# Side-chain swaps in a minibinder against a cannabis UspA protein

The target is a UspA domain-containing protein from Cannabis sativa, and the sequence shown may be a single domain of it.

Target sequence: MATAEKPVMVLGFDHGEQSDYALEWTLDHFFVPFAPNFPFQLVIVHAIHISHPFIKQLGPAVAKERAFEMSAERVLDKTQQIFVTKSVKDVVVEVIEGEAHNVLCQTVEKHHASMLVVGNNGYGYGAIKRLFWRGVSDYCAQHAKCSVMTVKKPKIKRS

Starting binder, 88 residues: MIRFIVDDGRDDDGDDVVDLVYTSEDGEEIRMRLYLDNFTPAQQLMFLRVLYYIAEELEEAAEDDELAEEIERMVAELRRFIRRIEAA

The predicted pose of the binder on its target:
């Protein structure tokens, strides 16, 4: 891993086909060709949105905790399989409770990310549209603005 | 529809951006909005070289002469950006 400060790329990930494609596309184009000297530090983030925090969280707390653990396990398993397949290492994976929009913004701020990636119409797409098209200066009031990329999977052929 | 666009522009706050859009006939789409001024010159060169490699890969894979020509224009534009940064 680099001791000099690499730019950080944050990628929003869920279990959907668009985020799978976005991750694989990103690795194939930004990481694999440059191994072992990767140009970015990759941080993958998955938000688990356990809706209204007051009533539902007071009820079945055990079910909520188990759902979080299962979702985190699935994300870690899926991403690890992809990393092994593509021989990519030193990738950070974070699973965070919260609304996708807020988690993406917080993760970008936390890591001082230079770039945010999401799949088109997948996890975090609404946040990308807000950042990309509005140029939201209040998001960047405490931060330099973050470059963004969206990746849309080609139309599916059934086979 | 196949499209390939590299465009200098400004976001809603007036900050400089470079927008890149690639779409293929089968519906793949890559969209980027890049704030290159937020990188150090060394980081800008690294990022632009990554984009250059991507553009060359797409050019080699292009089966349509119009698509290949559009990508070639992007490659030329990226080379101009790289040279400008190296001269700074």
């Amino acid at each position: 891993m680099a001791t000099a400060e690499k730019p950080v790329m944050v990628l929003g990930f869920d279990h959907g086909e668009q985020s799978d494609y976005a991750l694989e596309w990103t690795l194939d184009h930004f990481f694999v060709p440059f191994a072992p000297n990767f140009p970015f530090q990759l941080v993958i983030v998955h938000a688990i949105h356990i809706s209204h925090p007051f009533i539902k969280q007071l009820g079945p707390a055990v079910a909520k905790e188990r759902a979080f653990e299962m979702s985190a396990e699935r994300v870690l398993d899926k991403t690890q399989q992809i990393f092994v397949t593509k021989s990519v290492k030193d990738v950070v994976v974070e699973v965070i409770e919260g609304e996708a929009h807020n988690v993406l913004c917080q993760t970008v701020e936390k890591h001082h990310a230079s770039m945010l990636v999401v799949g088109n119409n997948g996890y975090g797409y609404g946040a990308i549209k807000r950042l990309f098209w509005r140029g939201v200066s209040d998001y960047c009031a405490q931060h330099a603005k973050c470059s963004v990329m969206t990746v849309k999977k080609p139309k599916i052929k059934r086979s | 529809m196949i499209r390939f666009i590299v465009d200098d522009g400004r976001d809603d706050d007036g900050d400089d951006v470079v927008d890149l859009v690639y779409t293929s006939e089968d519906g793949e789409e890559i969209r980027m909005r890049l704030y290159l001024d937020n990188f150090t010159p060394a980081q800008q060169l690294m990022f632009l070289r990554v984009l250059y490699y991507i553009a060359e890969e797409l050019e080699e894979a292009a089966e349509d002469d119009e698509l290949a020509e559009e990508i070639e224009r992007m490659v030329a534009e990226l080379r101009r950006f790289i040279r400008r940064i190296e001269a700074a």

The target's site includes a strand running from S147 to K152, a helical surface bearing Y21, W25, H29, F30 and F34, and loops carrying P39, F40 and K145. The starting binder pairs its third strand with that target strand, rests its first helix on the aromatic surface, and places aspartates beside K145.

The structures and every effect on binding described here are computed, not measured. Each candidate is made from the running best, initially the starting binder, and compared with it. Swaps always refer to binder residues.

## 1. Candidate L58->Y

What does L58->Y do in the first helix?

Prediction: The swap is predicted to be neutral. Leucine has no steady contact with the target, and tyrosine only grazes target W25, apparently too lightly to matter. The starting binder remains the running best.

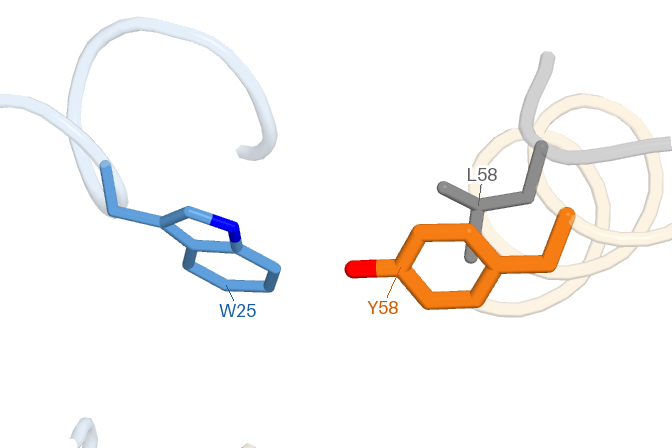
L58->Y beside target W25, with the old side chain gray, the new one orange and the target blue. Only one of the repeated predictions is pictured each time, with dashes for its possible hydrogen bonds; the discussion ignores those that don't recur across predictions.

## 2. Candidate M32->I, F47->I, V50->I, Y53->R

What follows from M32->I in the third strand, with F47->I, V50->I and Y53->R in the first helix?

Prediction: Predicted affinity increases, and all four swaps enter the running best. Binder I32 keeps target M149 and binder I47 keeps target F40, but both give up target F30 and M115. Binder I50 covers target F30, F34 and P39, as valine did, while position 53 shifts from target F34 to P33.

Isoleucine may fit this hydrophobic surface more snugly, but the contacts do not clearly explain the gain, and no single swap can take the credit.

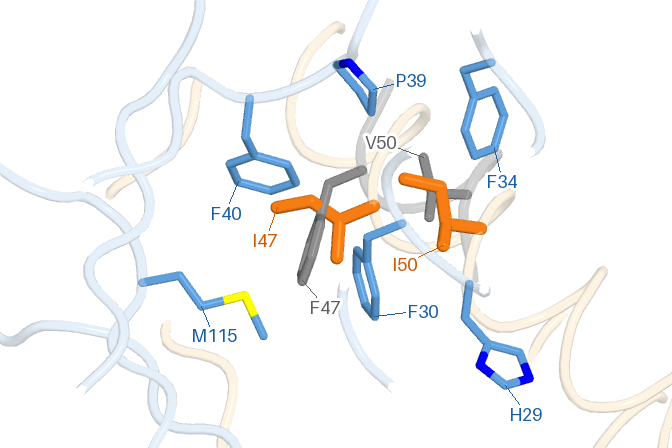
V50->I and F47->I among target H29, F30, F34, P39, F40 and M115.

## 3. Candidate E29->Q, Y35->N, R53->A, I54->V

How does the binder fare with E29->Q in the third strand, Y35->N in the following loop, and R53->A and I54->V in the helix?

Prediction: This is a large predicted loss. Binder Q29 and N35 keep their backbone hydrogen bonds but stop packing against target K152 and target K145 and C146, respectively. Alanine loses target P33, and valine loses target F30. Binder D11's salt bridge and E28's hydrogen bond also disappear. Trimming several side chains plausibly loosens the interface, though their separate costs are unknown.

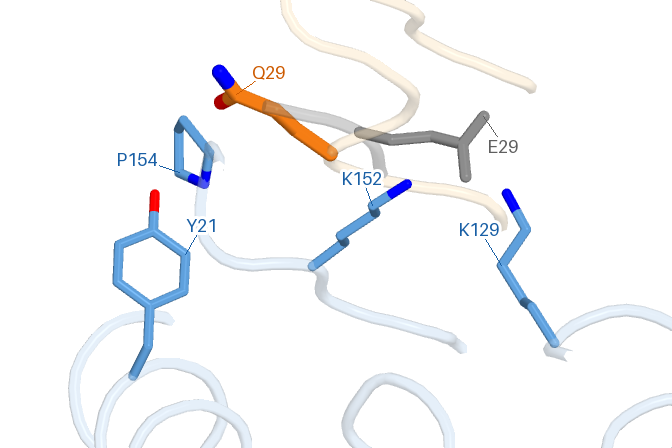
E29->Q with target Y21, K129, K152 and P154.

## 4. Candidate Q43->D

What happens when Q43->D puts a negative charge early in the first helix?

Prediction: It is predicted to diminish binding. Glutamine only brushes target E5 and P7, whereas aspartate rests against P7 and hydrogen-bonds to target S114. Elsewhere, however, binder Y35, M46 and I54 lose packing against target C146, F40 and W25, respectively. Those losses, perhaps with repulsion from target E5, may outweigh the new bond.

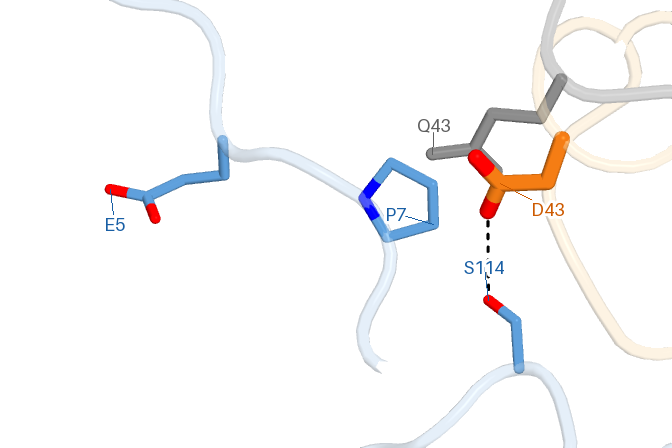
Q43->D near target E5, P7 and S114.

## 5. Candidate D11->E, D19->E, R33->F, R53->H

What is the effect of the strand swaps D11->E, D19->E and R33->F, together with R53->H in the helix?

Prediction: Predicted affinity is about the same, so the running best stands. Binder positions 11 and 13 lose their salt bridges to target K145, while binder E19 gains one to target R134. Binder F33 keeps the backbone pairing with target V148 but loses arginine's contacts with target W133, and histidine leaves target P33. Gains and losses may cancel.

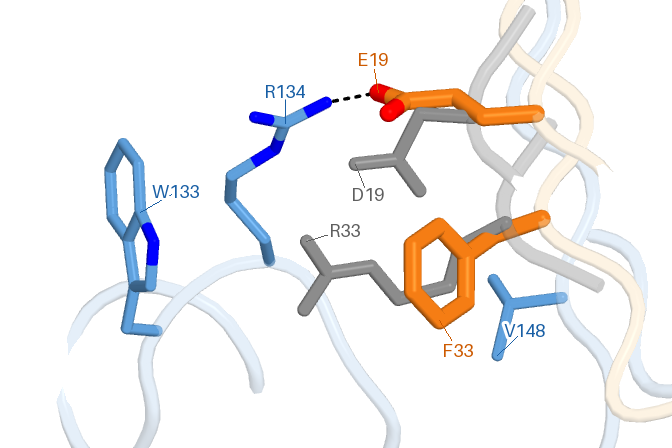
R33->F and D19->E with target W133, R134 and V148.

## 6. Candidate L51->F

How does an aromatic ring in the helix, L51->F, affect binding?

Prediction: The swap is predicted to be harmless but is not kept. Leucine skims target F30, and phenylalanine packs against it. Neighbouring aromatic rings often suit each other, yet this closer contact brings no evident advantage.

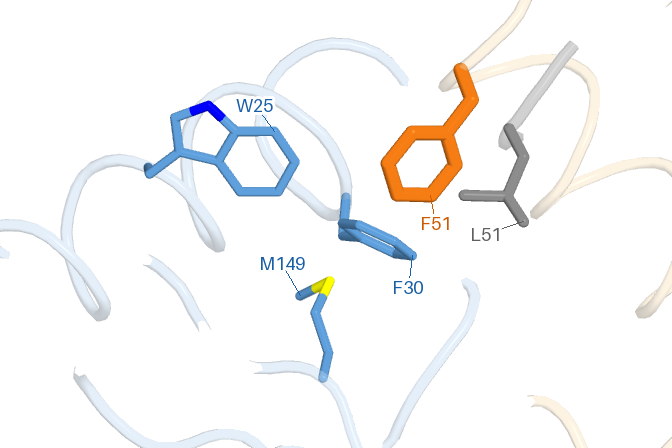
L51->F beside target W25, F30 and M149.

## 7. Candidate L34->S

What does L34->S do in the third strand?

Prediction: It is predicted to be strongly deleterious. Both leucine and serine make only glancing contact with target S147, so the interface contacts do not explain the result. Leucine may support the binder's own hydrophobic core, steadying the strand in a way that small, polar serine cannot.

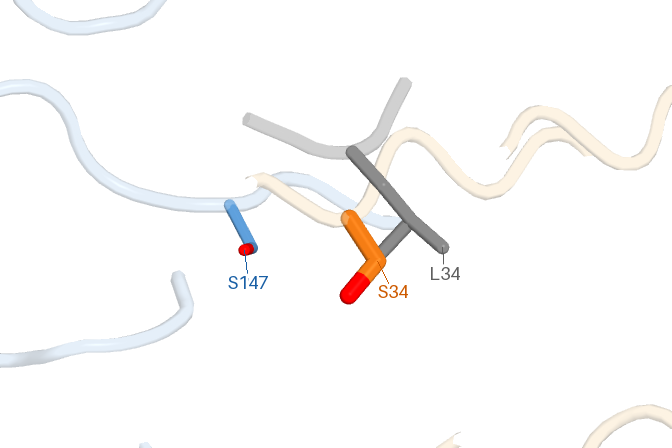
L34->S next to target S147.

## 8. Candidate E29->M, I32->L, R33->L, A42->I

What comes of E29->M, I32->L and R33->L along the third strand, plus A42->I in the helix?

Prediction: The set is predicted to be neutral and is not carried forward. Backbone pairing with target K152 and V148 survives. Methionine adds packing on target P154, and binder L32 still meets target M149. Binder L33 lies against target W133 and R134 without arginine's hydrogen bond to W133, while position 42 stays off the target. Strand pairing uses main-chain atoms, which may explain the tolerance.

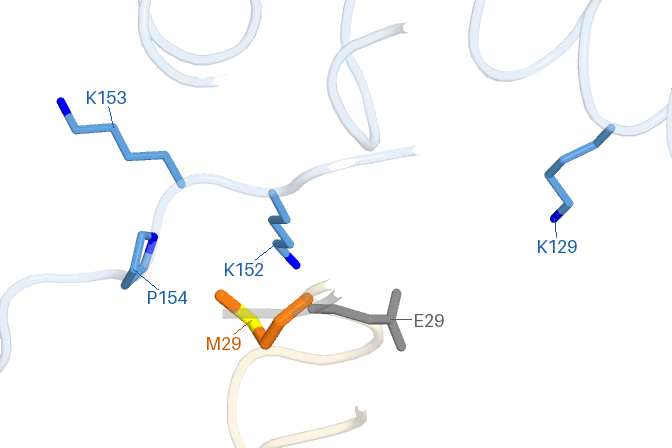
E29->M with target K129, K152, K153 and P154.

## 9. Candidate D11->N

What happens when D11->N removes a charge from the first strand?

Prediction: Predicted binding holds steady, and the running best is unchanged. The salt bridge to target K145 disappears, while binder N38 gains hydrogen bonds to target S147. Binder D13 and D15 also pair with K145, which may make D11 dispensable.

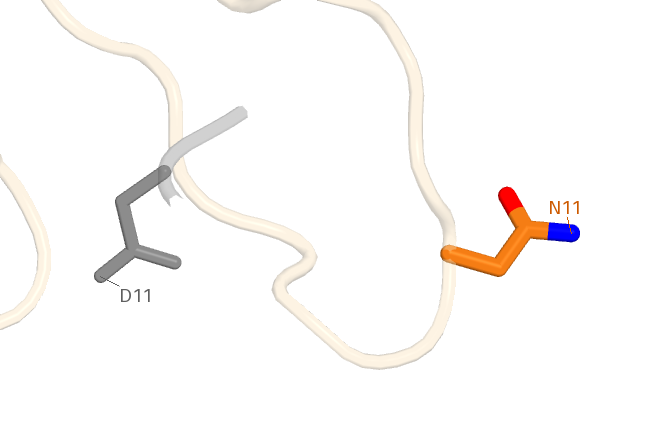
D11->N, with the old binder laid onto the new pose and no target residue close enough to draw.

## 10. Candidate E29->Y, Y35->Q, N38->W, I54->L

How do E29->Y in the third strand, Y35->Q and N38->W in the loop, and I54->L in the helix act together?

Prediction: Predicted affinity decreases sharply. The original residues touch target K152 from the strand, K145 to S147 from the loop, and W25, H29 and F30 from the helix. The altered binder cannot be placed reliably on the target, so its contacts are unknown and no one swap can be blamed.

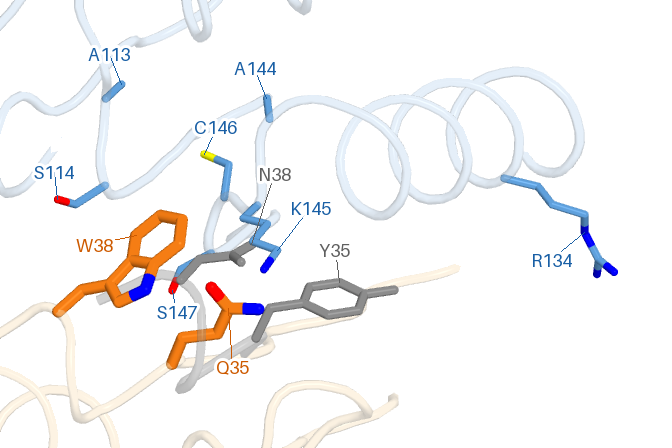
Y35->Q and N38->W with target S114, R134, K145, C146 and S147.

## 11. Candidate M46->R

What does M46->R change in the first helix?

Prediction: There is no clear predicted gain or loss, and methionine stays. It packs against target P7, P39 and F40, whereas arginine keeps P39 and hydrogen-bonds to the backbone of target N37. Arginine's long hydrocarbon stem and polar tip may together make up for the lost packing.

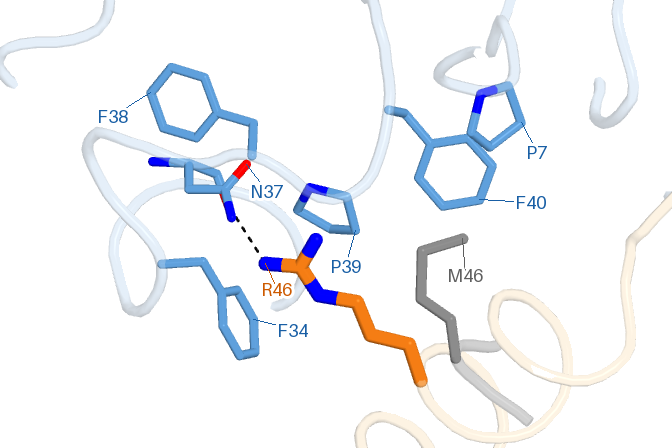
M46->R among target P7, F34, N37, F38, P39 and F40.

## 12. Candidate E29->Y

What does the third-strand swap E29->Y do by itself?

Prediction: It is predicted to be harmful. Tyrosine keeps the backbone bond to target K152 but moves its packing from K152 to target P154. Binder E28 loses P154, binder D26 loses its backbone bond to target K155, and binder I30 loses target M149. The bulky ring may unsettle its neighbours. Lost charge is a less convincing explanation, since methionine is tolerated within candidate 8.

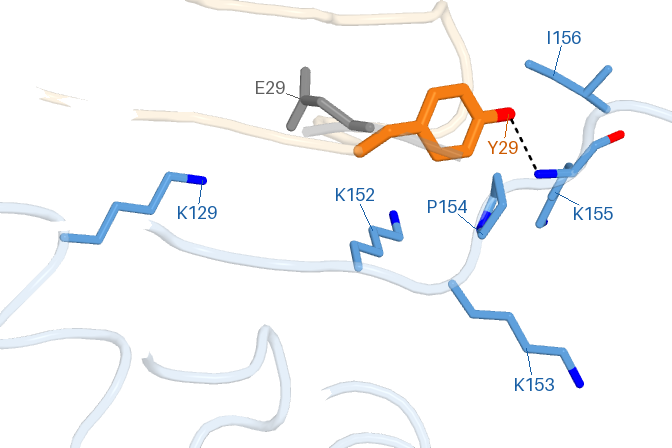
E29->Y beside target K152, K153, P154 and K155.

## 13. Candidate D19->G, D26->S, R31->F, F39->W

What results from D19->G and R31->F in the strands, with D26->S and F39->W in loops?

Prediction: The combination is predicted to be neutral, leaving the running best in place. Glycine and phenylalanine give up contact with target W133, the latter packing on target T150 instead. Binder positions 26 and 31 keep their backbone bonds. At position 39, tryptophan retains target S114, adds target P7, F40 and M115, and hydrogen-bonds to target S147. Its broader reach may be offset by the other swaps.

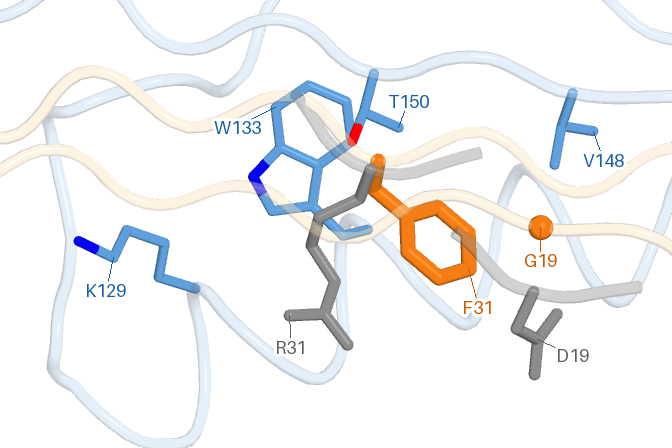
R31->F and D19->G with target K129, W133, V148 and T150.

## 14. Candidate L58->Y

What does L58->Y do in the helix of the present running best?

Prediction: It is predicted to boost binding and is carried forward. Where leucine makes no steady contact, tyrosine hydrogen-bonds to target W25, and binder D12 gains a salt bridge to target R134. In candidate 1 the same swap only grazes W25. The swaps from candidate 2 may seat the helix so that tyrosine can form this bond, suggesting that a swap's value depends on its background.

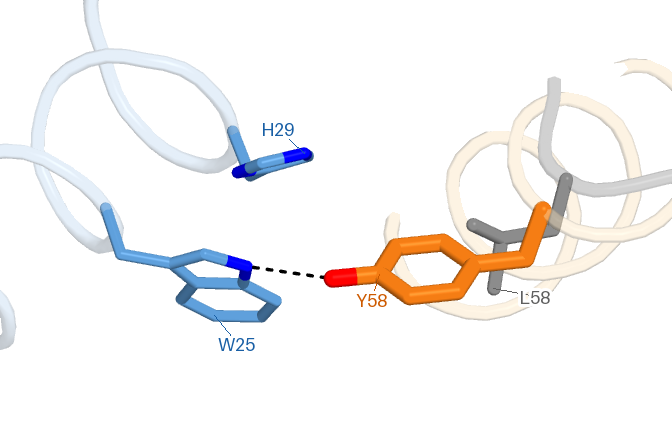
L58->Y with target W25 and H29.

## 15. Candidate E28->I, E29->L, R33->E, L34->M

How does the third strand respond to E28->I, E29->L, R33->E and L34->M?

Prediction: The result is a large predicted loss. Binder I28 loses the hydrogen bond to target Y21 and the packing on target P154, which binder L29 takes up. Binder E33 leaves target W133, and binder M34, like leucine, hardly reaches target S147. Backbone pairing at positions 29 and 33 persists, so it seems insufficient alone. Lost side-chain contacts or disturbed packing within the binder could be responsible.

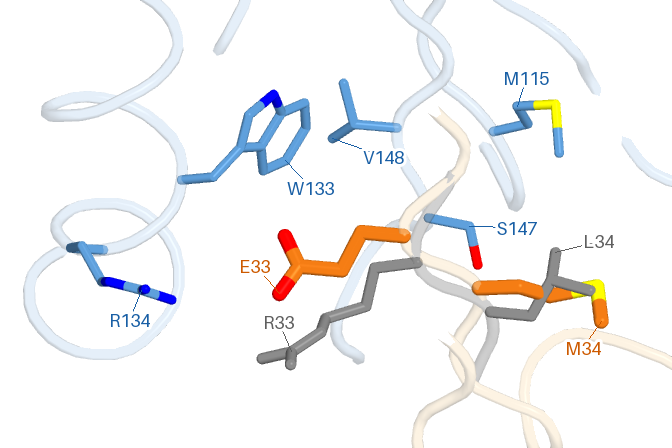
R33->E and L34->M with target M115, W133, R134, S147 and V148.

## The overall best and what the target wants

Candidate 14 is the overall best, with higher predicted affinity than the start and a confidently modelled interface. It carries M32->I, F47->I, V50->I, Y53->R and L58->Y.

Final binder: MIRFIVDDGRDDDGDDVVDLVYTSEDGEEIRIRLYLDNFTPAQQLMILRILYRIAEEYEEAAEDDELAEEIERMVAELRRFIRRIEAA

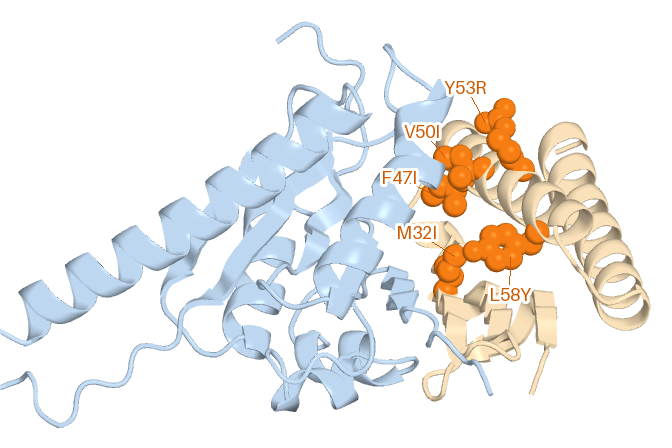
The final complex, with the target pale blue, the binder pale orange and side chains that differ from the start as orange spheres.

The predictions favor a binder strand whose positions 29, 31 and 33 pair with the backbones of target K152, T150 and V148. Hydrophobic binder I30 and I32 cover target M149, and binder E28 bonds to target Y21. On the helix, they favor aliphatic side chains at 47, 50 and 54 against the target's aromatic surface and, in that setting, tyrosine at 58 for target W25. Binder Y35 packs beside target K145, while acidic side chains meet target K145 and R134, although the charge at binder position 11 appears optional.

The predictions argue against serine at binder position 34, aspartate at 43 and tyrosine at 29. Replacing binder Y35 and I54, or E28, also looks risky, though that evidence comes only from combined swaps. They favor keeping L34 despite its faint target contact, and adding new contacts only where the surrounding interface holds.